Biochemist: The target is ATP phosphoribosyltransferase from Acinetobacter baylyi, the enzyme that begins histidine biosynthesis. The binder is a helical miniprotein of 79 residues.

Target sequence: MMNDMRNDDPNFNVMGNFDHGLTLALSKGRILKETLPLLEAAGINLLEDPEKSRKLIFPTTHQKVRILILRASDVPTYVENGAADFGVAGKDVLMEHGAQHVYELLDLKIANCKLMTAGKVGMQHPKGRLKIATKYVNLTRQYYASLGEQVDVIKLYGSMELAPLVGLGDYIVDVVDTGNTLRANGLEPLEEIMKVSSRLIVNKASFKRKQALLDPILAQVEEAVNQR

Starting binder: SLWEKLKELAEKNEEIQYGLLAYAISKMKDIEKAKEHFKEVFAKLMKLGLEEEAEYLVDAVLDEGIMTKEEVEEVRDEY

Predicted starting complex, target first:
């Protein structure tokens, strides 16, 4: 309950009783699964499984840390804006987003995959301007610019494997782990753009203002990464 | 149409369809029809428990200015 603050106060802080704590942004799936053992080294354990809950905010065994569950693509925005103090995001997501006002402090060496071009099996390299279907618009343009090649990018919002089959693009750009999904859809990987692992990122203001809370956690997580 | 072709394919391969359906909706010239298709596909995805895929559709309609955040939240509140 608000005590001395009014709703119309422009400086009113709605963060409440967590003003002196940390919010950690994570995404479901591989990042959550593989980050949890590293967080355990810092005394941070979940009390329930976020994969089986519609809740977005989860307390942990660490009284100063709560976890906010987001889509992977939203993590850099929430950390950049300070809605989360720190977070875990894949390097692909970080580079595509281009977030300002975050420090990328640690490679967690988890959730490893590759960002690759891919196309239909046996397809010859098109003679004209390439059309690339992808959700990684910025990374794709940067990659082909580094090769001196101009391309047309078709922005898609998820699973790209059907796009070449229906004539939307010559190639795709997507993350690839084993290649099984590509092969199941008659595609093959072509060129590696970059190797991807997940990174620990921190809001720049939080790093300065909450250093006493962050430093021991960051050190314990870094030690856990080094011991793997 | 592109929408009709992709919807037919999507009924056969649900995992791939949602990214392409989002693309098709995002390129529709008839904004009110695009909103109706959004609601139809969003409802189907939520009934199937495919919440992350439903958010791809949200990204498409927000990015292209087809719907506002408020309009999307009204649809989301039904689920």

What is the site like?

Structural biologist: It centers on the target's strand residues I154 and K155 and the loop from L156 through Y157 and G158 to S159. Target L162, A163, L165, V166 and L168 offer a nonpolar surface, while R54, R71 and D74 add charges. All structures and binding effects here are predictions, not experimental findings.

Biochemist: The best design so far is our reference, beginning with the starting binder. What do the replacements I16Y and A60I do?

Structural biologist: Binder I16, in helix 2, has no stable contact, and A60, in helix 4, rests against target Y157. Computed binding goes down sharply, and no reliable pose emerges. Isoleucine may crowd Y157, though either larger side chain could be responsible.

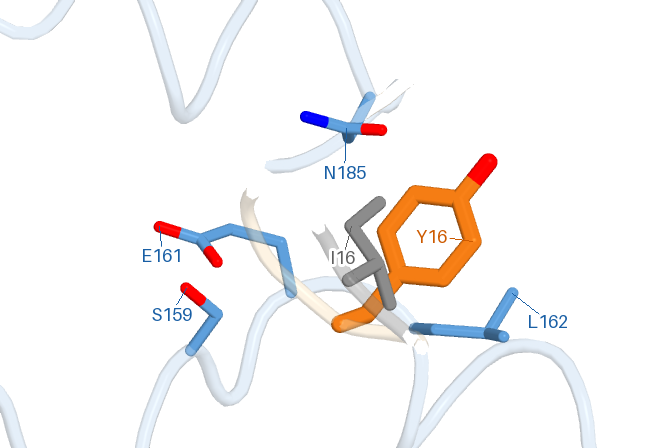
I16Y overlaid on the reference pose near target S159 and L162, with the old side chain gray, the new one orange and target residues blue. The close-ups each come from a single predicted structure, whose polar contacts are dashed; the text counts only contacts that most of the models share.

Biochemist: What about L6F, L9R and A60D?

Structural biologist: Both helix 1 leucines graze target V166, and binder A60 meets target Y157. This mutant is expected to reduce affinity greatly and cannot be placed with confidence. Putting charges against nonpolar surfaces is a plausible cost.

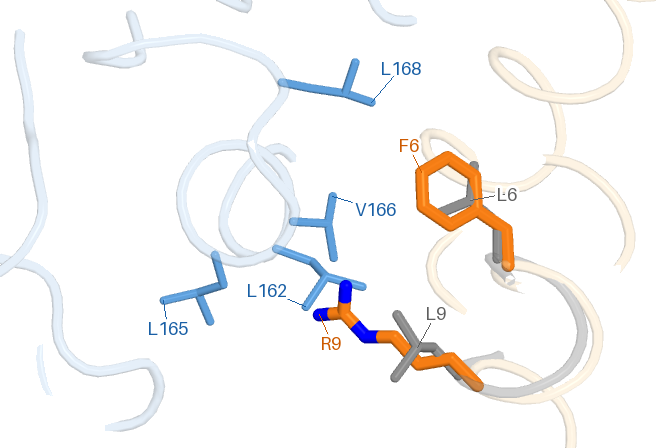
L9R and L6F overlaid on the reference pose, beside target L162, L165, V166 and L168.

Biochemist: And L9F with E73D?

Structural biologist: Binder L9 only just reaches target V166, and E73, in helix 5, has no lasting partner. Computed binding goes up, so both replacements enter the reference. F9 lies against target L162 and V166, while binder L20 loses target L156. Since D73 stays out of contact, the larger nonpolar ring is the likelier contributor, though it is not tested alone.

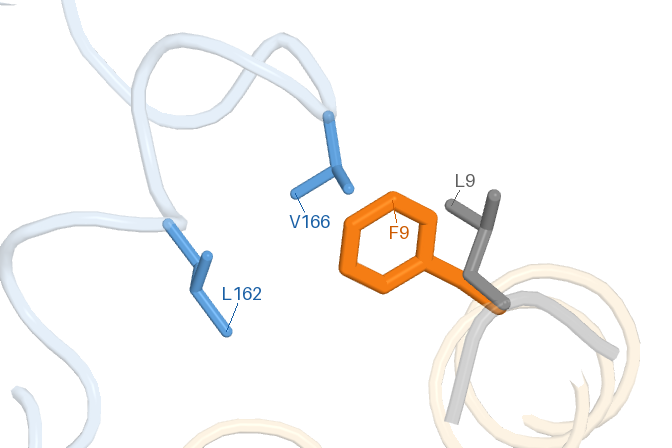
L9F with target L162 and V166.

Biochemist: How do K5M, L20I and D63S fare?

Structural biologist: In this reference, binder K5 hydrogen-bonds to the backbone of target V166, and L20, in helix 2, contacts target S159 and L162. Binder D63, in helix 4, forms a salt bridge with target K155 and a hydrogen bond with Y157. Computed binding goes far down, leaving the pose uncertain. Lost polar contacts could explain it, as could isoleucine's different branching.

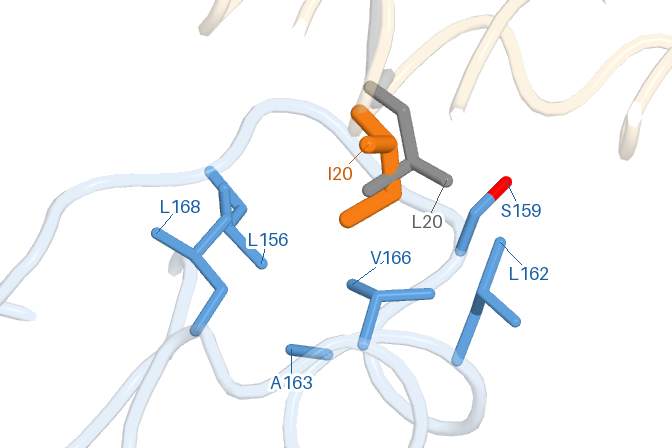
L20I among target S159, L162, A163 and V166.

Biochemist: Suppose the replacements are K5R and D63Q.

Structural biologist: Again, K5 holds the target's V166 backbone, and D63 its K155 and Y157. The pair is expected to reduce affinity severely, with no dependable pose. Glutamine can hydrogen-bond but, like serine, lacks aspartate's charge and shape. That may matter, although both mutants also replace K5.

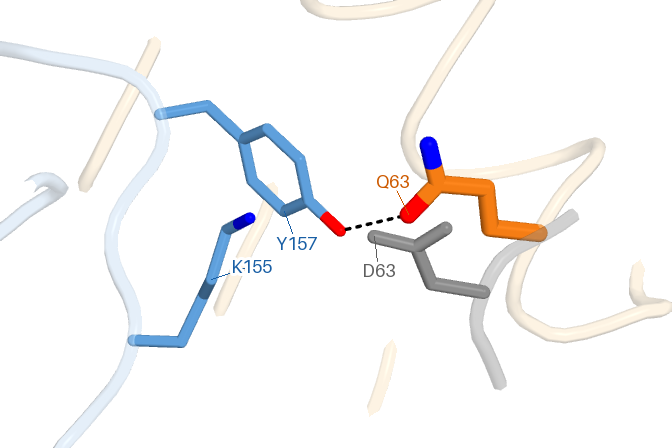
D63Q beside target K155 and Y157.

Biochemist: What happens with L2A and Y23F?

Structural biologist: Binder L2 makes no regular contact, whereas Y23, in helix 2, nestles against target I154, L156 and L168. Computed binding goes down steeply, and the binder finds no clear position. Phenylalanine keeps the ring, so the missing hydroxyl may matter, or L2A may weaken the binder's fold.

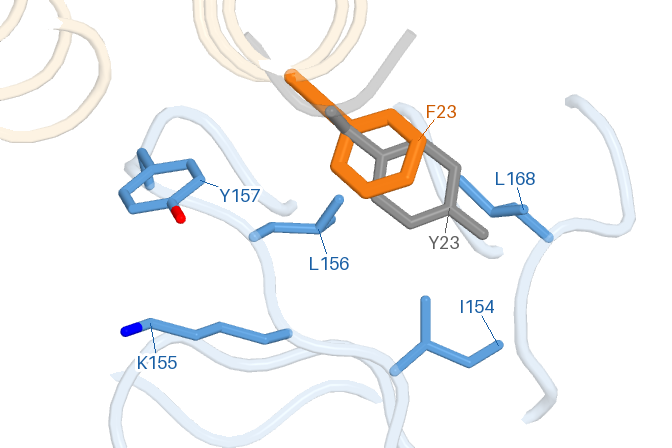
Y23F with target I154, L156 and L168.

Biochemist: And Y23F alongside K27I and Y79F?

Structural biologist: Of these, only Y23 steadily touches the target, at I154, L156 and L168. This too is expected to reduce affinity greatly, and the pose is unresolved. With Y23F common to both mutants, suspicion falls on the hydroxyl, though the contacts reveal no hydrogen bond for it.

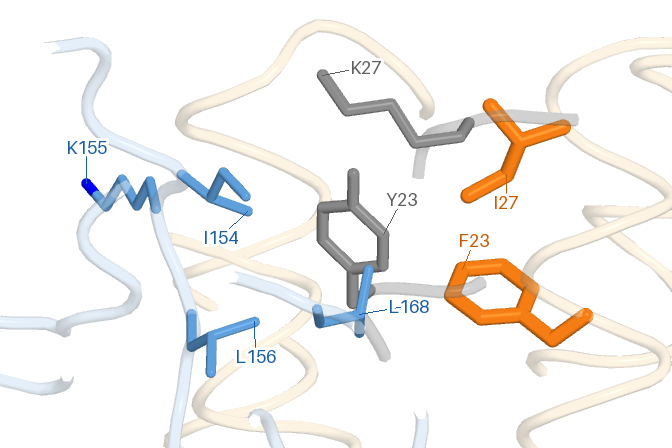
Y23F and K27I overlaid on the reference pose, near target I154, K155, L156 and L168.

Biochemist: What do Q17A and E64K give?

Structural biologist: Binder Q17, in helix 2, leans on target L162, and E64, in helix 4, brushes target Y157. Computed binding goes up, making this mutant the reference. A17 and K64 touch those same partners only lightly, but contacts shift around them. Binder F9 moves from target L162 to L165, binder S26 meets target Y157, and binder E55 gains a salt bridge to target R71. Binder G19 and E52 lose target S159 and R71, respectively. Perhaps the small, helix-favoring alanine lets the interface resettle, but the replacements cannot be separated.

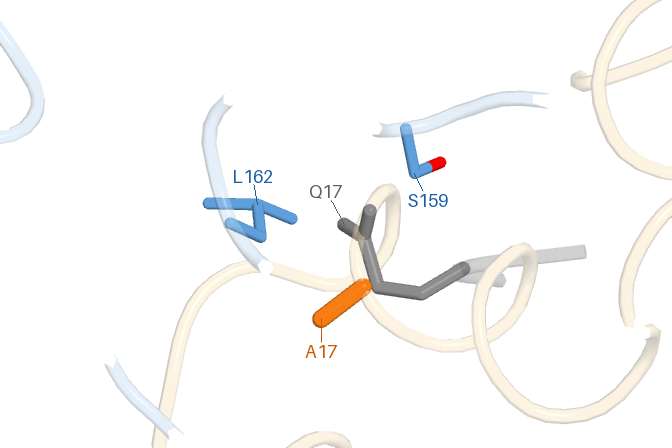
Q17A near target S159 and L162.

Biochemist: How about I16V and Y56F?

Structural biologist: Binder I16 now skims target S159 and L162, while Y56, in helix 4, lies along target Y157, G158 and S159. Computed binding goes down a long way. V16 contacts L162 and makes a backbone hydrogen bond to S159. F56 keeps Y157 and G158 but loses S159, and binder F9 leaves target L165. The tyrosine hydroxyl may help seat the target loop, but these modest changes hardly explain so large a drop.

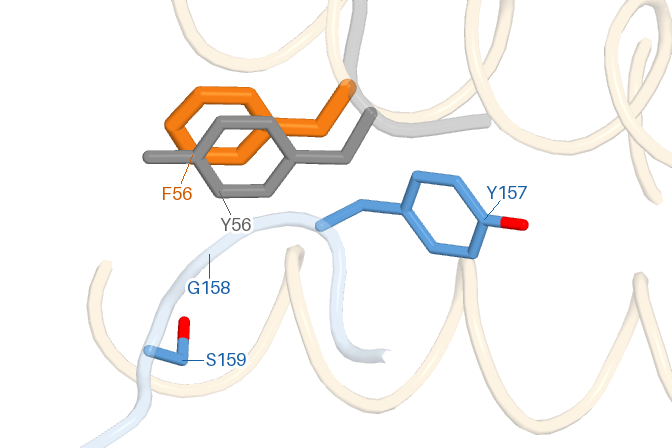
Y56F against target Y157, G158 and S159.

Biochemist: What follows from E14P, Y56D and K69Y?

Structural biologist: Y56 covers that same target loop; binder E14, in a loop, and K69, in helix 5, lack steady partners. The combination is expected to reduce affinity. The pose shifts, with D56 forming a salt bridge to target R71 and neither P14 nor Y69 engaging. Binder I16 and Y18 gain backbone hydrogen bonds to target S159, but binder L6, F9 and L20 all lose packing. The new charge pair apparently cannot make up for the surface given away.

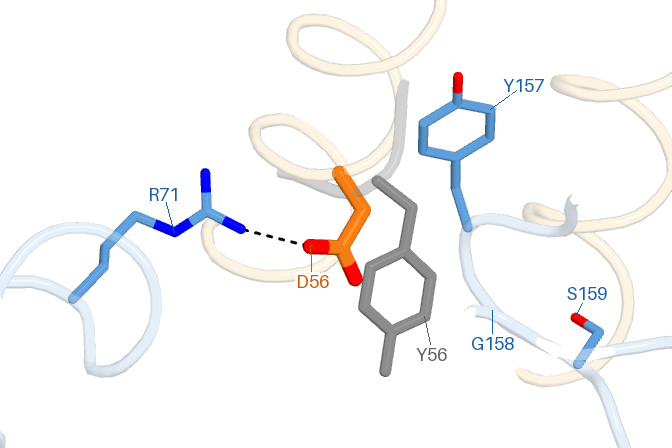
Y56D with target R71, Y157, G158 and S159.

Biochemist: And K64E with K69Y?

Structural biologist: Binder K64 lightly touches target Y157, and K69 has no settled contact. Computed binding is essentially unchanged, so the reference stays. E64 hydrogen-bonds to target Y157, and Y69 to target D74. Target R71 gains binder L62 and D63 but loses its salt bridge to E55, and binder F9 and D59 lose packing. The gains and losses may simply cancel.

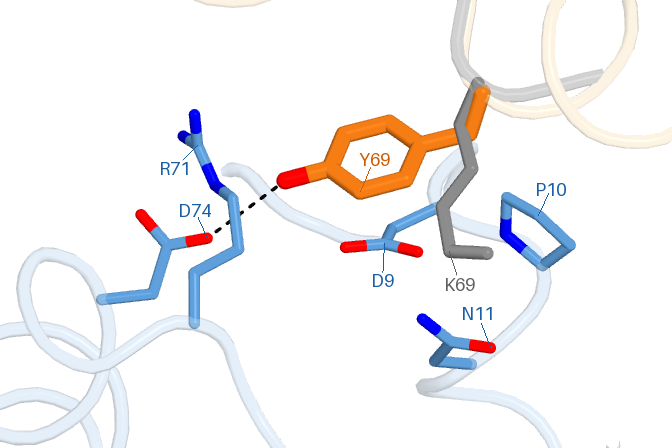
K69Y near target R71 and D74, with the reference overlaid on the mutant's pose.

Biochemist: What about L20V and E55Q?

Structural biologist: Binder L20 sits against target S159 and L162, and E55, in helix 4, pairs with target R71. Computed binding goes down heavily, with no trustworthy pose. Valine is shorter and less suited to a helix, and glutamine cannot form the salt bridge; either might be costly.

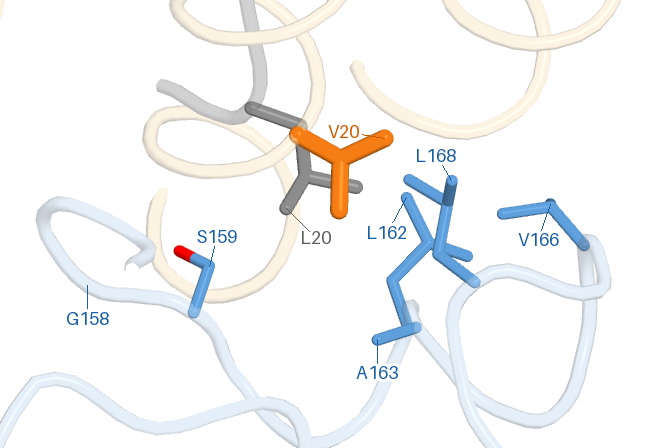
L20V among target S159, L162, A163 and V166.

Biochemist: What is predicted for A22K and Y23M?

Structural biologist: These helix 2 neighbors meet different target residues: A22 touches Y157, and Y23 touches I154, L156 and L168. Replacing them is expected to reduce affinity drastically, and no convincing complex emerges. Lysine may be too long for alanine's space, while methionine, like phenylalanine, lacks the tyrosine hydroxyl and gives up the ring as well.

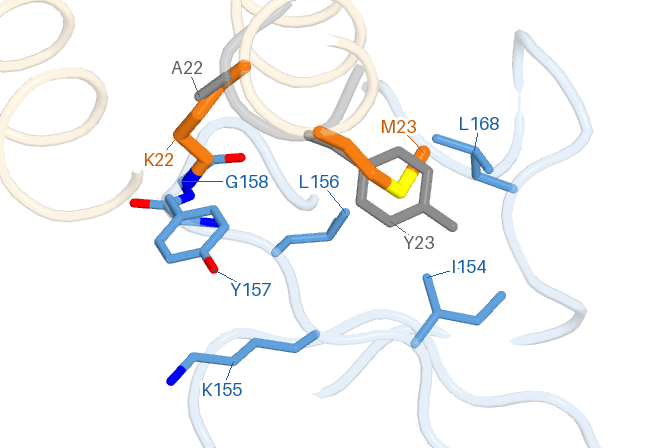
Y23M and A22K overlaid on the reference pose, by target I154, L156, Y157 and L168.

Biochemist: And K5A, E53A and Y56D?

Structural biologist: Binder K5 no longer has a steady contact, E53 grazes target S159, and Y56 spans target Y157 to S159. Here computed binding goes down. Neither alanine engages the target, and D56 pairs with target R71, keeping Y157 but losing G158 and S159. Binder I16 and G19 gain backbone hydrogen bonds to S159, and binder L20 reaches target V166, while F9 loses target L165. Every replacement of Y56 covers less of the loop, a possible shared cause, although none comes alone.

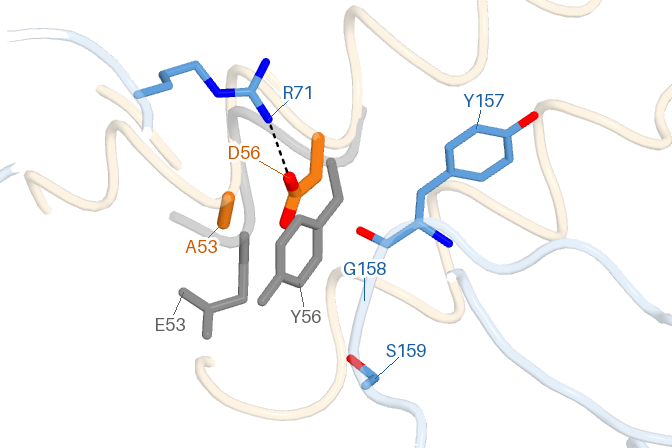
Y56D and E53A with target R71, Y157, G158 and S159.

Biochemist: How does the E53K, D63S mutant do?

Structural biologist: Binder E53 is at the edge of target S159, and D63 both presses against and hydrogen-bonds to target Y157. It is expected to reduce affinity markedly, and its placement is uncertain. D63 is now implicated without a change at K5, suggesting that aspartate suits this spot, although the charge reversal at 53 could also hurt.

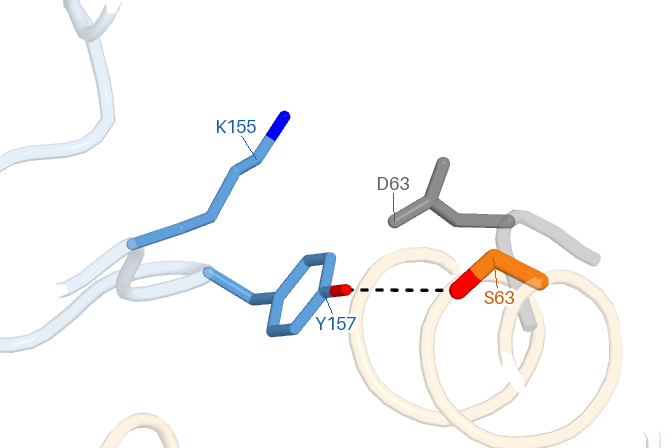
D63S beside target K155 and Y157.

Biochemist: What about L20R and A60M?

Structural biologist: Binder L20 contacts target S159 and L162, and A60 abuts target Y157. Computed binding goes down sharply, without a well-defined pose. Arginine brings charge to a largely nonpolar patch, and methionine, like isoleucine and aspartate, may be too large at 60.

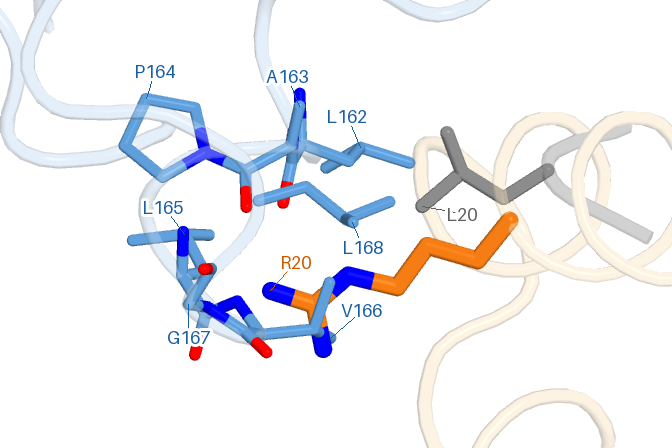
L20R overlaid on the reference pose, near target L162, A163, V166 and L168.

Biochemist: And W3F, I16T and K69Y?

Structural biologist: Binder W3, in helix 1, and K69 have no consistent contacts, and I16 skims target S159 and L162. This mutant is expected to enhance affinity and becomes the reference. T16 makes a backbone hydrogen bond to target S159, Y69 brushes target R71 and D74, and F3 stays unengaged. Binder F9 and D59 lose target L165 and Y157, respectively, and binder E55 loses its salt bridge. A small polar threonine may suit the loop's edge, but that hydrogen bond also appears in poorer mutants, so the contacts do not fully explain the gain.

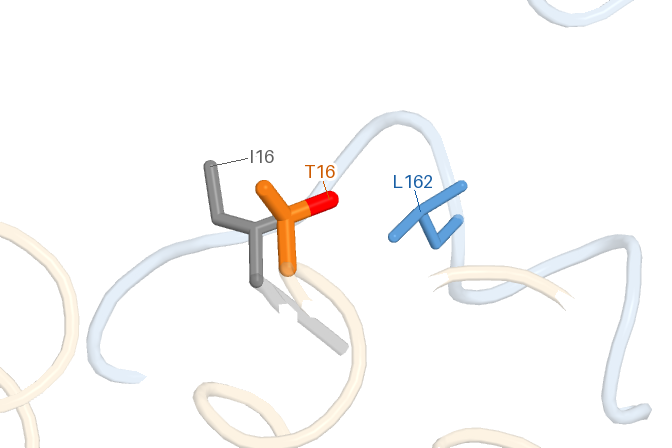
I16T beside target L162.

Biochemist: Which design is best overall?

Structural biologist: This one, carrying W3F, L9F, I16T, Q17A, E64K, K69Y and E73D. Its computed binding goes far up from the start, and its interface is predicted with confidence.

Final binder: SLFEKLKEFAEKNEETAYGLLAYAISKMKDIEKAKEHFKEVFAKLMKLGLEEEAEYLVDAVLDKGIMTYEEVDEVRDEY

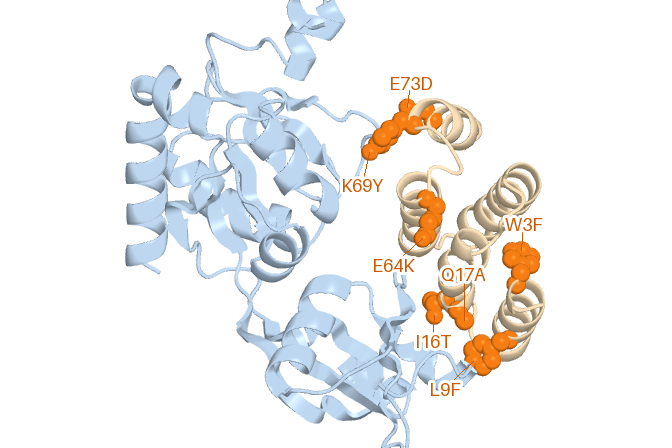
The final complex, with the target pale blue, the binder pale orange and side chains that differ from the start as orange spheres.

Biochemist: So what does this target want from a binder?

Structural biologist: The predictions favor a close fit around target Y157: small alanines at binder positions 22 and 60, serine at 26, tyrosine at 56 along the loop, and a hydrogen-bonding aspartate at 63. Across the nonpolar surface, they favor binder Y23 against target I154, L156 and L168, binder L20 against target L162, and binder L6 and F9 against target V166. Binder D59 supplies a negative charge for target R71, and the best design has compact residues at 16 and 17, near target S159 and L162.

They disfavor bulk at binder positions 22 and 60, charge facing the nonpolar patch, beta-branched residues at 20, and giving up Y23, Y56 or D63, even for close chemical relatives. Because the replacements come in groups, each preference is an inference, but an added salt bridge or hydrogen bond is no guarantee of better computed binding when packing is lost.